Student: The target is a bacterial DUF4440 domain-containing protein: MTRASCEPARTTDPDLVAIRDELASREPVFHRPEWGTTRADFDRMLAGCFWETGASGRRYSRAFVLDELERRYASPPLDDDWESCDFHCQRLADDLYLLTYSLRQGARETRRSTIWQRAGSEWKIVFHQGTIVQDA

The starting nanobody is: EVQLVESGGGLVQAGGSLRLSCAASGFSVSYANAYWYRQAPGKEREWVAAISFSGGTKYADSVKGRFTISRDNSKNTVYLQMNSLKPEDTAVYYCNVFYLADSMVEISYWGQGTQVTVSS

Where do they meet?

Tutor: The nanobody's CDR3 loop lies across the target's strands and the helix bearing Phe64 to Arg72, while CDR1 and CDR2 meet the target's Ser75 to Asp81 loop. Numbering is sequential along each chain, not an antibody scheme. All structures and binding effects here are computed, not measured.

Student: What does leucine in place of Tyr31, in CDR1, do?

Tutor: It is predicted to be tolerated, with no real change. Both side chains rest against the target's Arg108, so the ring appears dispensable.

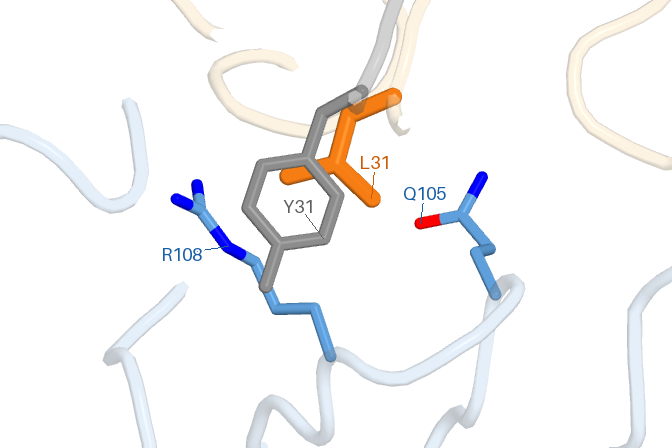
Leucine in place of Tyr31 by target Gln105 and Arg108, with the old side chain gray, the new orange and target residues blue. The close-ups each come from a single predicted structure, whose polar contacts are dashed; a bond that most other predictions lack is treated as absent in the text.

Student: And valine in place of Phe53 in CDR2, with glutamate in place of Phe98 in CDR3?

Tutor: The pair is disfavored by the calculation. Valine keeps the target's Gly106 but loses Asp81 and Gln105. Glutamate trades packing on the target's Arg71, Arg72 and Ser75 for a salt bridge to Arg72, and binder Tyr35 loses contacts too. Charge pairing may not repay the lost packing.

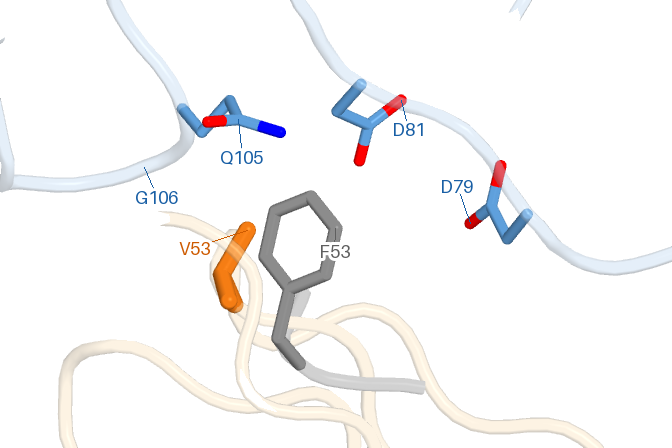
Valine in place of Phe53 near target Asp81, Gln105 and Gly106.

Student: Isoleucine in place of Ser108, in CDR3?

Tutor: That is predicted to be severely damaging, leaving no reliable binding arrangement. Serine hydrogen-bonds to the target's Glu68 through backbone and hydroxyl; isoleucine is bulkier and has no hydroxyl.

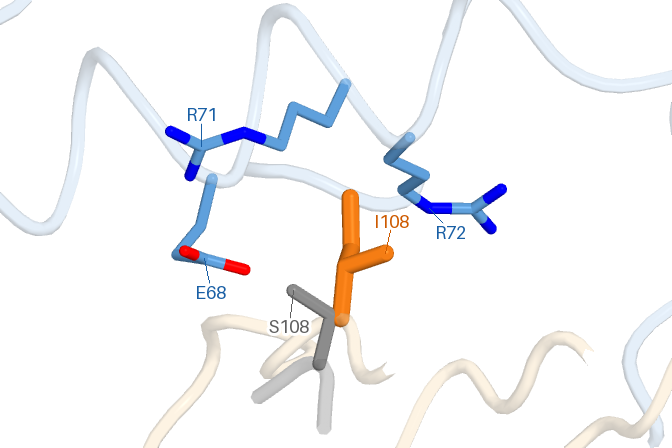
Isoleucine in place of Ser108 near target Glu68, Arg71 and Arg72.

Student: What about valine in place of Tyr35 in CDR1, serine in place of Ile51 in CDR2 and tryptophan in place of Leu100 in CDR3?

Tutor: The calculation strongly disfavors them. Tryptophan gains packing on target residues including Pro28, His31 and Trp82, and position 51 stays peripheral. But valine retains only Pro76 of tyrosine's target partners, and binder Phe98 leaves the helix. More contacts at one position need not make a better design.

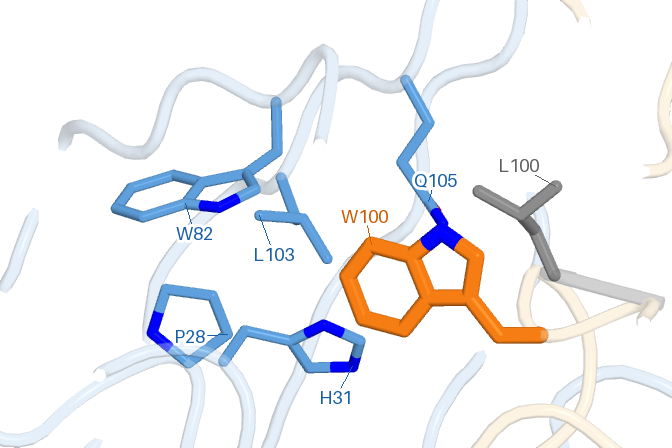
Tryptophan in place of Leu100 among target Pro28, His31, Trp82, Leu103 and Gln105.

Student: Serine in place of Ala34 in CDR1, with phenylalanine in place of Leu100?

Tutor: These are predicted to be tolerated, without gain. Position 34 makes no lasting target contact either way, while phenylalanine settles against the target's Gln105, which leucine only grazes.

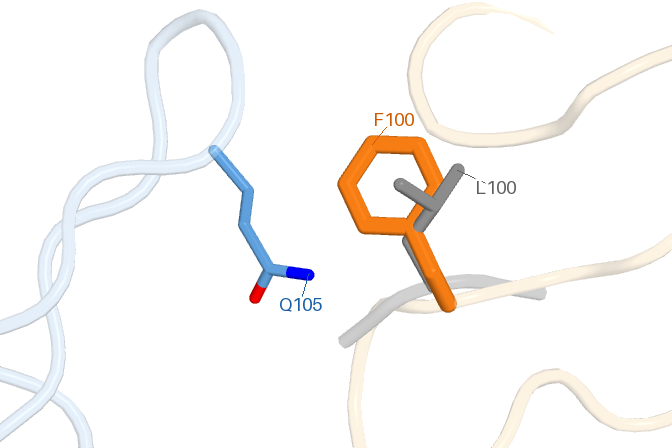
Phenylalanine in place of Leu100 beside target Gln105.

Student: And valine in place of Tyr35 alone?

Tutor: It is predicted to be very damaging, and no dependable complex emerges. Tyrosine covers the target's Ser75, Pro76 and Leu78 and hydrogen-bonds to the Pro76 backbone. Valine is probably too short to support that loop.

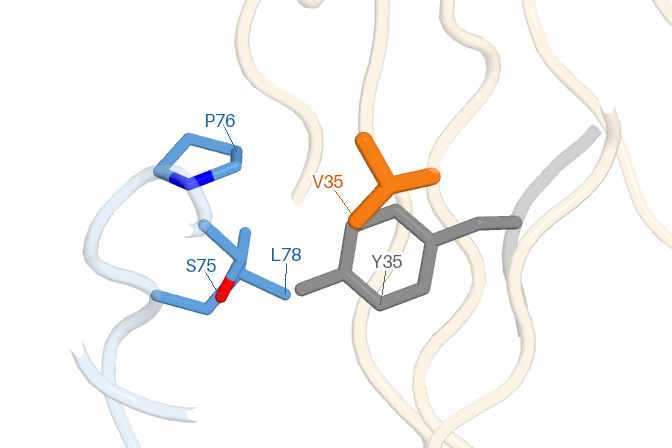
Valine in place of Tyr35 by target Ser75, Pro76 and Leu78.

Student: Tyrosine in place of Ser52 in CDR2, plus lysine in place of Ser108?

Tutor: The combination is heavily disfavored by the calculation, with no trustworthy pose. Tyrosine may crowd the target's Leu78, where serine sits. Lysine could pair with the target's Glu68, but would also approach Arg71 and Arg72. Either replacement could be responsible.

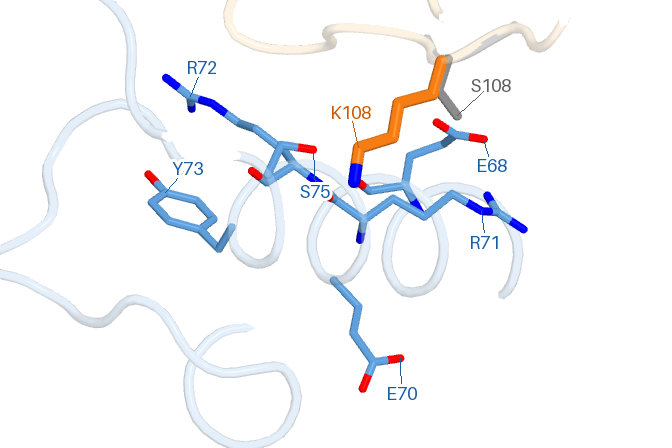
Lysine in place of Ser108, overlaid on the earlier pose, near target Glu68, Arg71 and Arg72.

Student: Serine in place of Tyr31, isoleucine in place of Phe53 and, in CDR3, serine in place of Asp102?

Tutor: Together they are predicted to be tolerated, about level with the parent sequence. Positions 31 and 53 now only brush the target, and aspartate's hydrogen bonds to the target's Ala55, Ser56 and Tyr60 vanish. Binder Ile107 gains packing on target Glu68, but the contacts do not really explain the small cost.

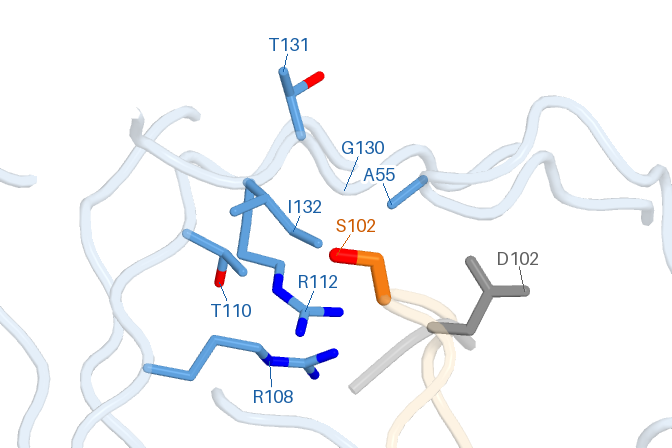
Serine in place of Asp102 near target Ala55, Arg108 and Arg112.

Student: Tyrosine in place of Ala101, in CDR3?

Tutor: This is predicted to be tolerated, making little difference. Tyrosine still leans on the target's Arg108, though alanine's backbone hydrogen bond to it goes. The extra bulk finds no new partner.

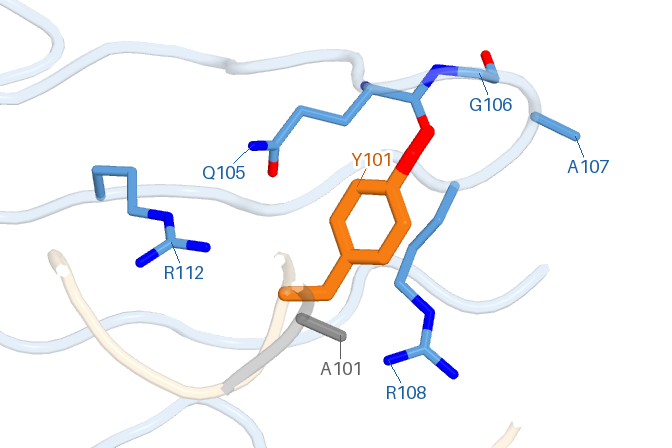
Tyrosine in place of Ala101 near target Gln105, Arg108 and Arg112.

Student: Tryptophan in place of Ser52, isoleucine in place of Asp102 and methionine in place of Ser103, its CDR3 neighbor?

Tutor: The calculation disfavors this sharply and finds no convincing pose. Hydrophobic side chains displace polar ones that bond to the target's Glu52, Ser56 and Tyr60, and tryptophan may crowd its Leu78. Their effects cannot be separated.

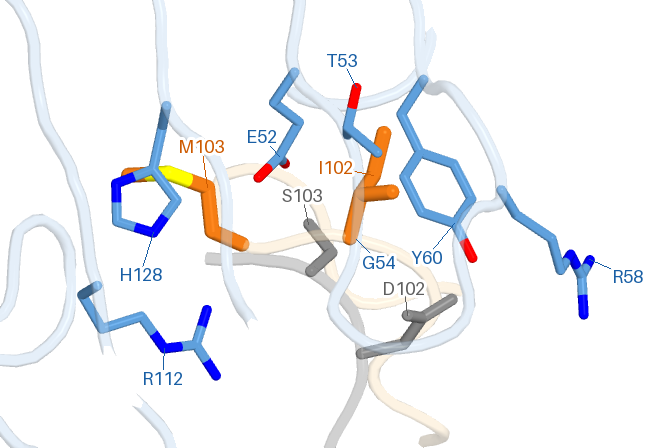
Isoleucine and methionine in place of Asp102 and Ser103, overlaid on the earlier pose, near target Glu52 and Tyr60.

Student: Tyrosine in place of Met104, in CDR3?

Tutor: That is predicted to be advantageous, and this design becomes the parent sequence. Like methionine, tyrosine nestles against the target's Val29, Phe30 and His128, but it also reaches Ile125 and hydrogen-bonds to Glu27. A ring with a polar tip seems to suit this largely hydrophobic pocket.

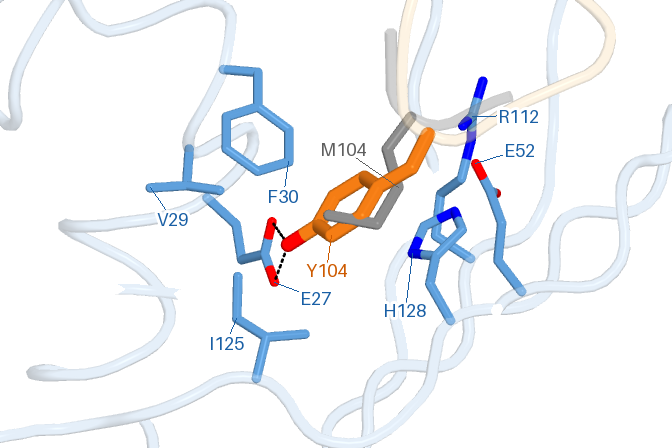
Tyrosine in place of Met104 among target Glu27, Val29, Phe30, Ile125 and His128.

Student: Leucine in place of Ser108?

Tutor: It is predicted to be damaging. The backbone hydrogen bond to the target's Glu68 survives and leucine touches Arg71, but the side-chain bond is gone. Every substitute tried here lacks serine's small size and hydroxyl, so either could matter.

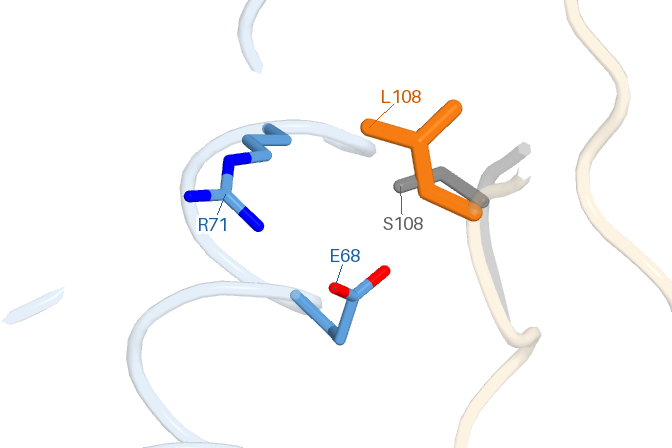
Leucine in place of Ser108 beside target Glu68 and Arg71.

Student: Phenylalanine in place of both Tyr35 and Leu100, with glycine in place of Ala101?

Tutor: The calculation favors this set, which becomes the parent sequence. Phe35 still covers the target's Ser75, Pro76 and Leu78 without the hydrogen bond, suggesting that the ring is what valine lacked. Phe100 keeps target Gln105. Glycine gives up packing on target Arg108 but may let CDR3 adjust, as binder Asp102 gains a backbone bond to target Arg112. No single replacement can be credited.

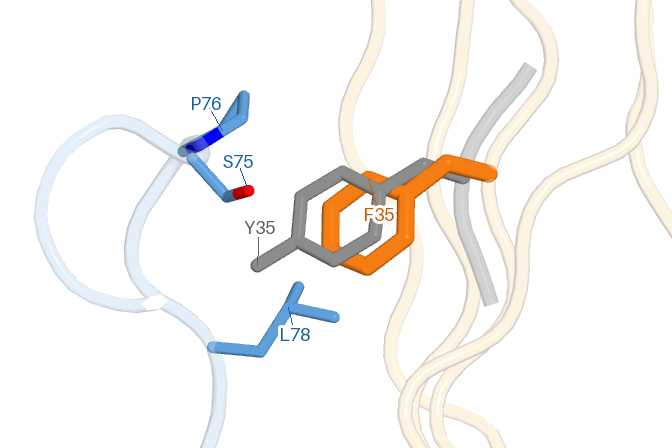
Phenylalanine in place of Tyr35 against target Ser75, Pro76 and Leu78.

Student: Histidine in place of Asn33 in CDR1, and proline in place of Glu106 in CDR3?

Tutor: The pair is predicted to be advantageous and joins the parent sequence. Histidine retains the target's Leu78 and adds hydrogen bonds to Asp80 and the Asp79 backbone. Proline packs on the target's His31 and Arg72, giving up the salt bridge to Arg72 but removing a negative charge near Asp80. Both may suit that acidic loop, whose Asp81 now bonds to binder Ser54.

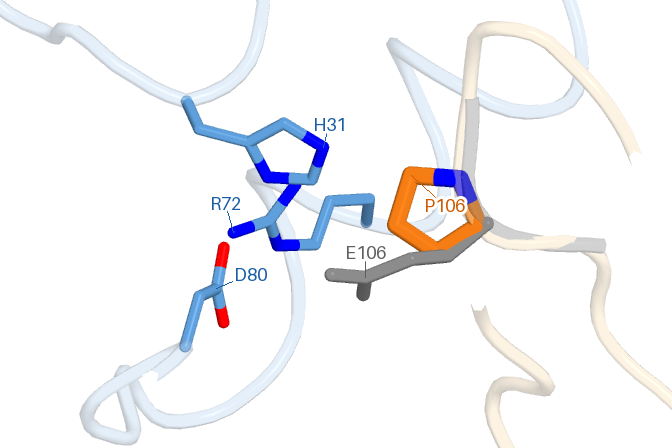
Proline in place of Glu106 near target His31, Arg72 and Asp80.

Student: Serine in place of Ala34, methionine in place of Tyr104 and glutamate in place of Pro106?

Tutor: This design is disfavored by the calculation. Position 34 stays out of contact, and methionine loses the bond to the target's Glu27. Glutamate regains its salt bridge to the target's Arg72 but again sits near Asp80, which loses its bond to binder His33. Both reversions plausibly contribute.

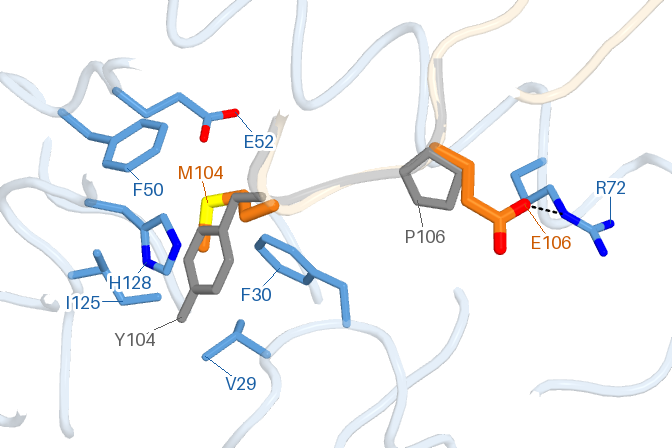
Methionine and glutamate in place of Tyr104 and Pro106, near target Phe30, Arg72, Asp80 and His128.

Student: Leucine in place of Phe53, isoleucine in place of Tyr104 and arginine in place of Ile107, in CDR3?

Tutor: They are predicted to be highly damaging together. Leucine keeps only Gln105 of its target partners, and isoleucine misses the target's Glu27 and Ile125. Arginine still lies on the target's Tyr60 and Phe64, even bonding to Tyr60, but brings positive charge close to Arg58. Repulsion may compound the lost packing.

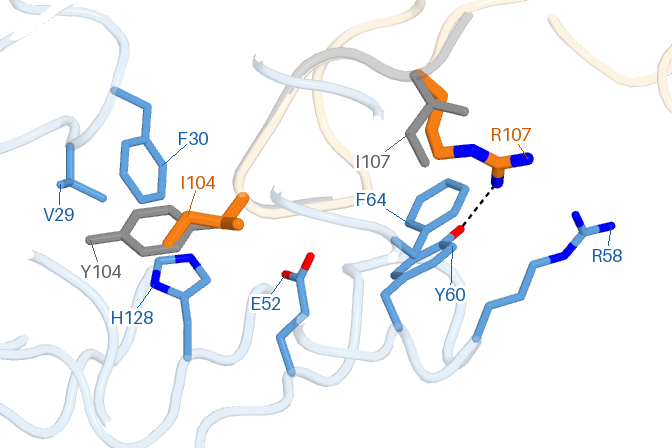
Isoleucine and arginine in place of Tyr104 and Ile107, near target Phe30, Arg58, Tyr60 and Phe64.

Student: Lysine in place of Tyr31, with alanine in place of Tyr99 and leucine in place of Phe100 in CDR3?

Tutor: The calculation strongly disfavors the trio. Lysine puts like charge beside the target's Arg108, and alanine drops tyrosine's hydrogen bond to that arginine. Leucine largely loses phenylalanine's packing on the target's His31, Asp80 and Gln105. Since leucine and serine are tolerated at 31 in earlier designs, charge is a likelier problem there than the missing ring.

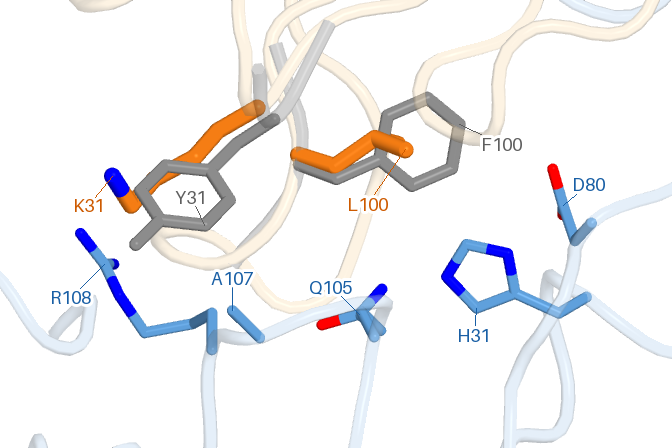
Leucine and lysine in place of Phe100 and Tyr31, near target His31, Asp80, Gln105 and Arg108.

Student: Which design comes out best overall?

Tutor: The one carrying His33, Phe35, Phe100, Gly101, Tyr104 and Pro106. It is strongly favored over the start, with a confidently modelled interface: EVQLVESGGGLVQAGGSLRLSCAASGFSVSYAHAFWYRQAPGKEREWVAAISFSGGTKYADSVKGRFTISRDNSKNTVYLQMNSLKPEDTAVYYCNVFYFGDSYVPISYWGQGTQVTVSS

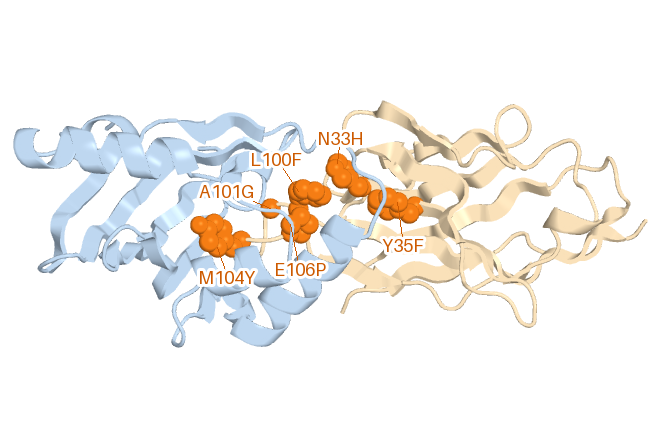
The final complex, with the target pale blue, the binder pale orange and side chains differing from the start as orange spheres.

Student: So what does this target want from a binder?

Tutor: The predictions favor an aromatic ring at binder position 35 against the target's Pro76 and Leu78, tyrosine at 104 reaching past Phe30 to Glu27, and serine at 108 bonding to Glu68. These have the clearest support.

With evidence only from combinations, they favor histidine at 33 and proline at 106 by the target's acidic loop, phenylalanine at 53, 98 and 100, tyrosine at 99, glycine at 101, small polar residues at 52, 102 and 103, and a hydrophobic residue at 107. Positions 31 and 101 accept some variety.

The predictions argue against shrinking 35 to valine or enlarging 108 and, less certainly, against bulk at 52, positive charge near the target's Arg58 or Arg108, and negative charge near its Asp80.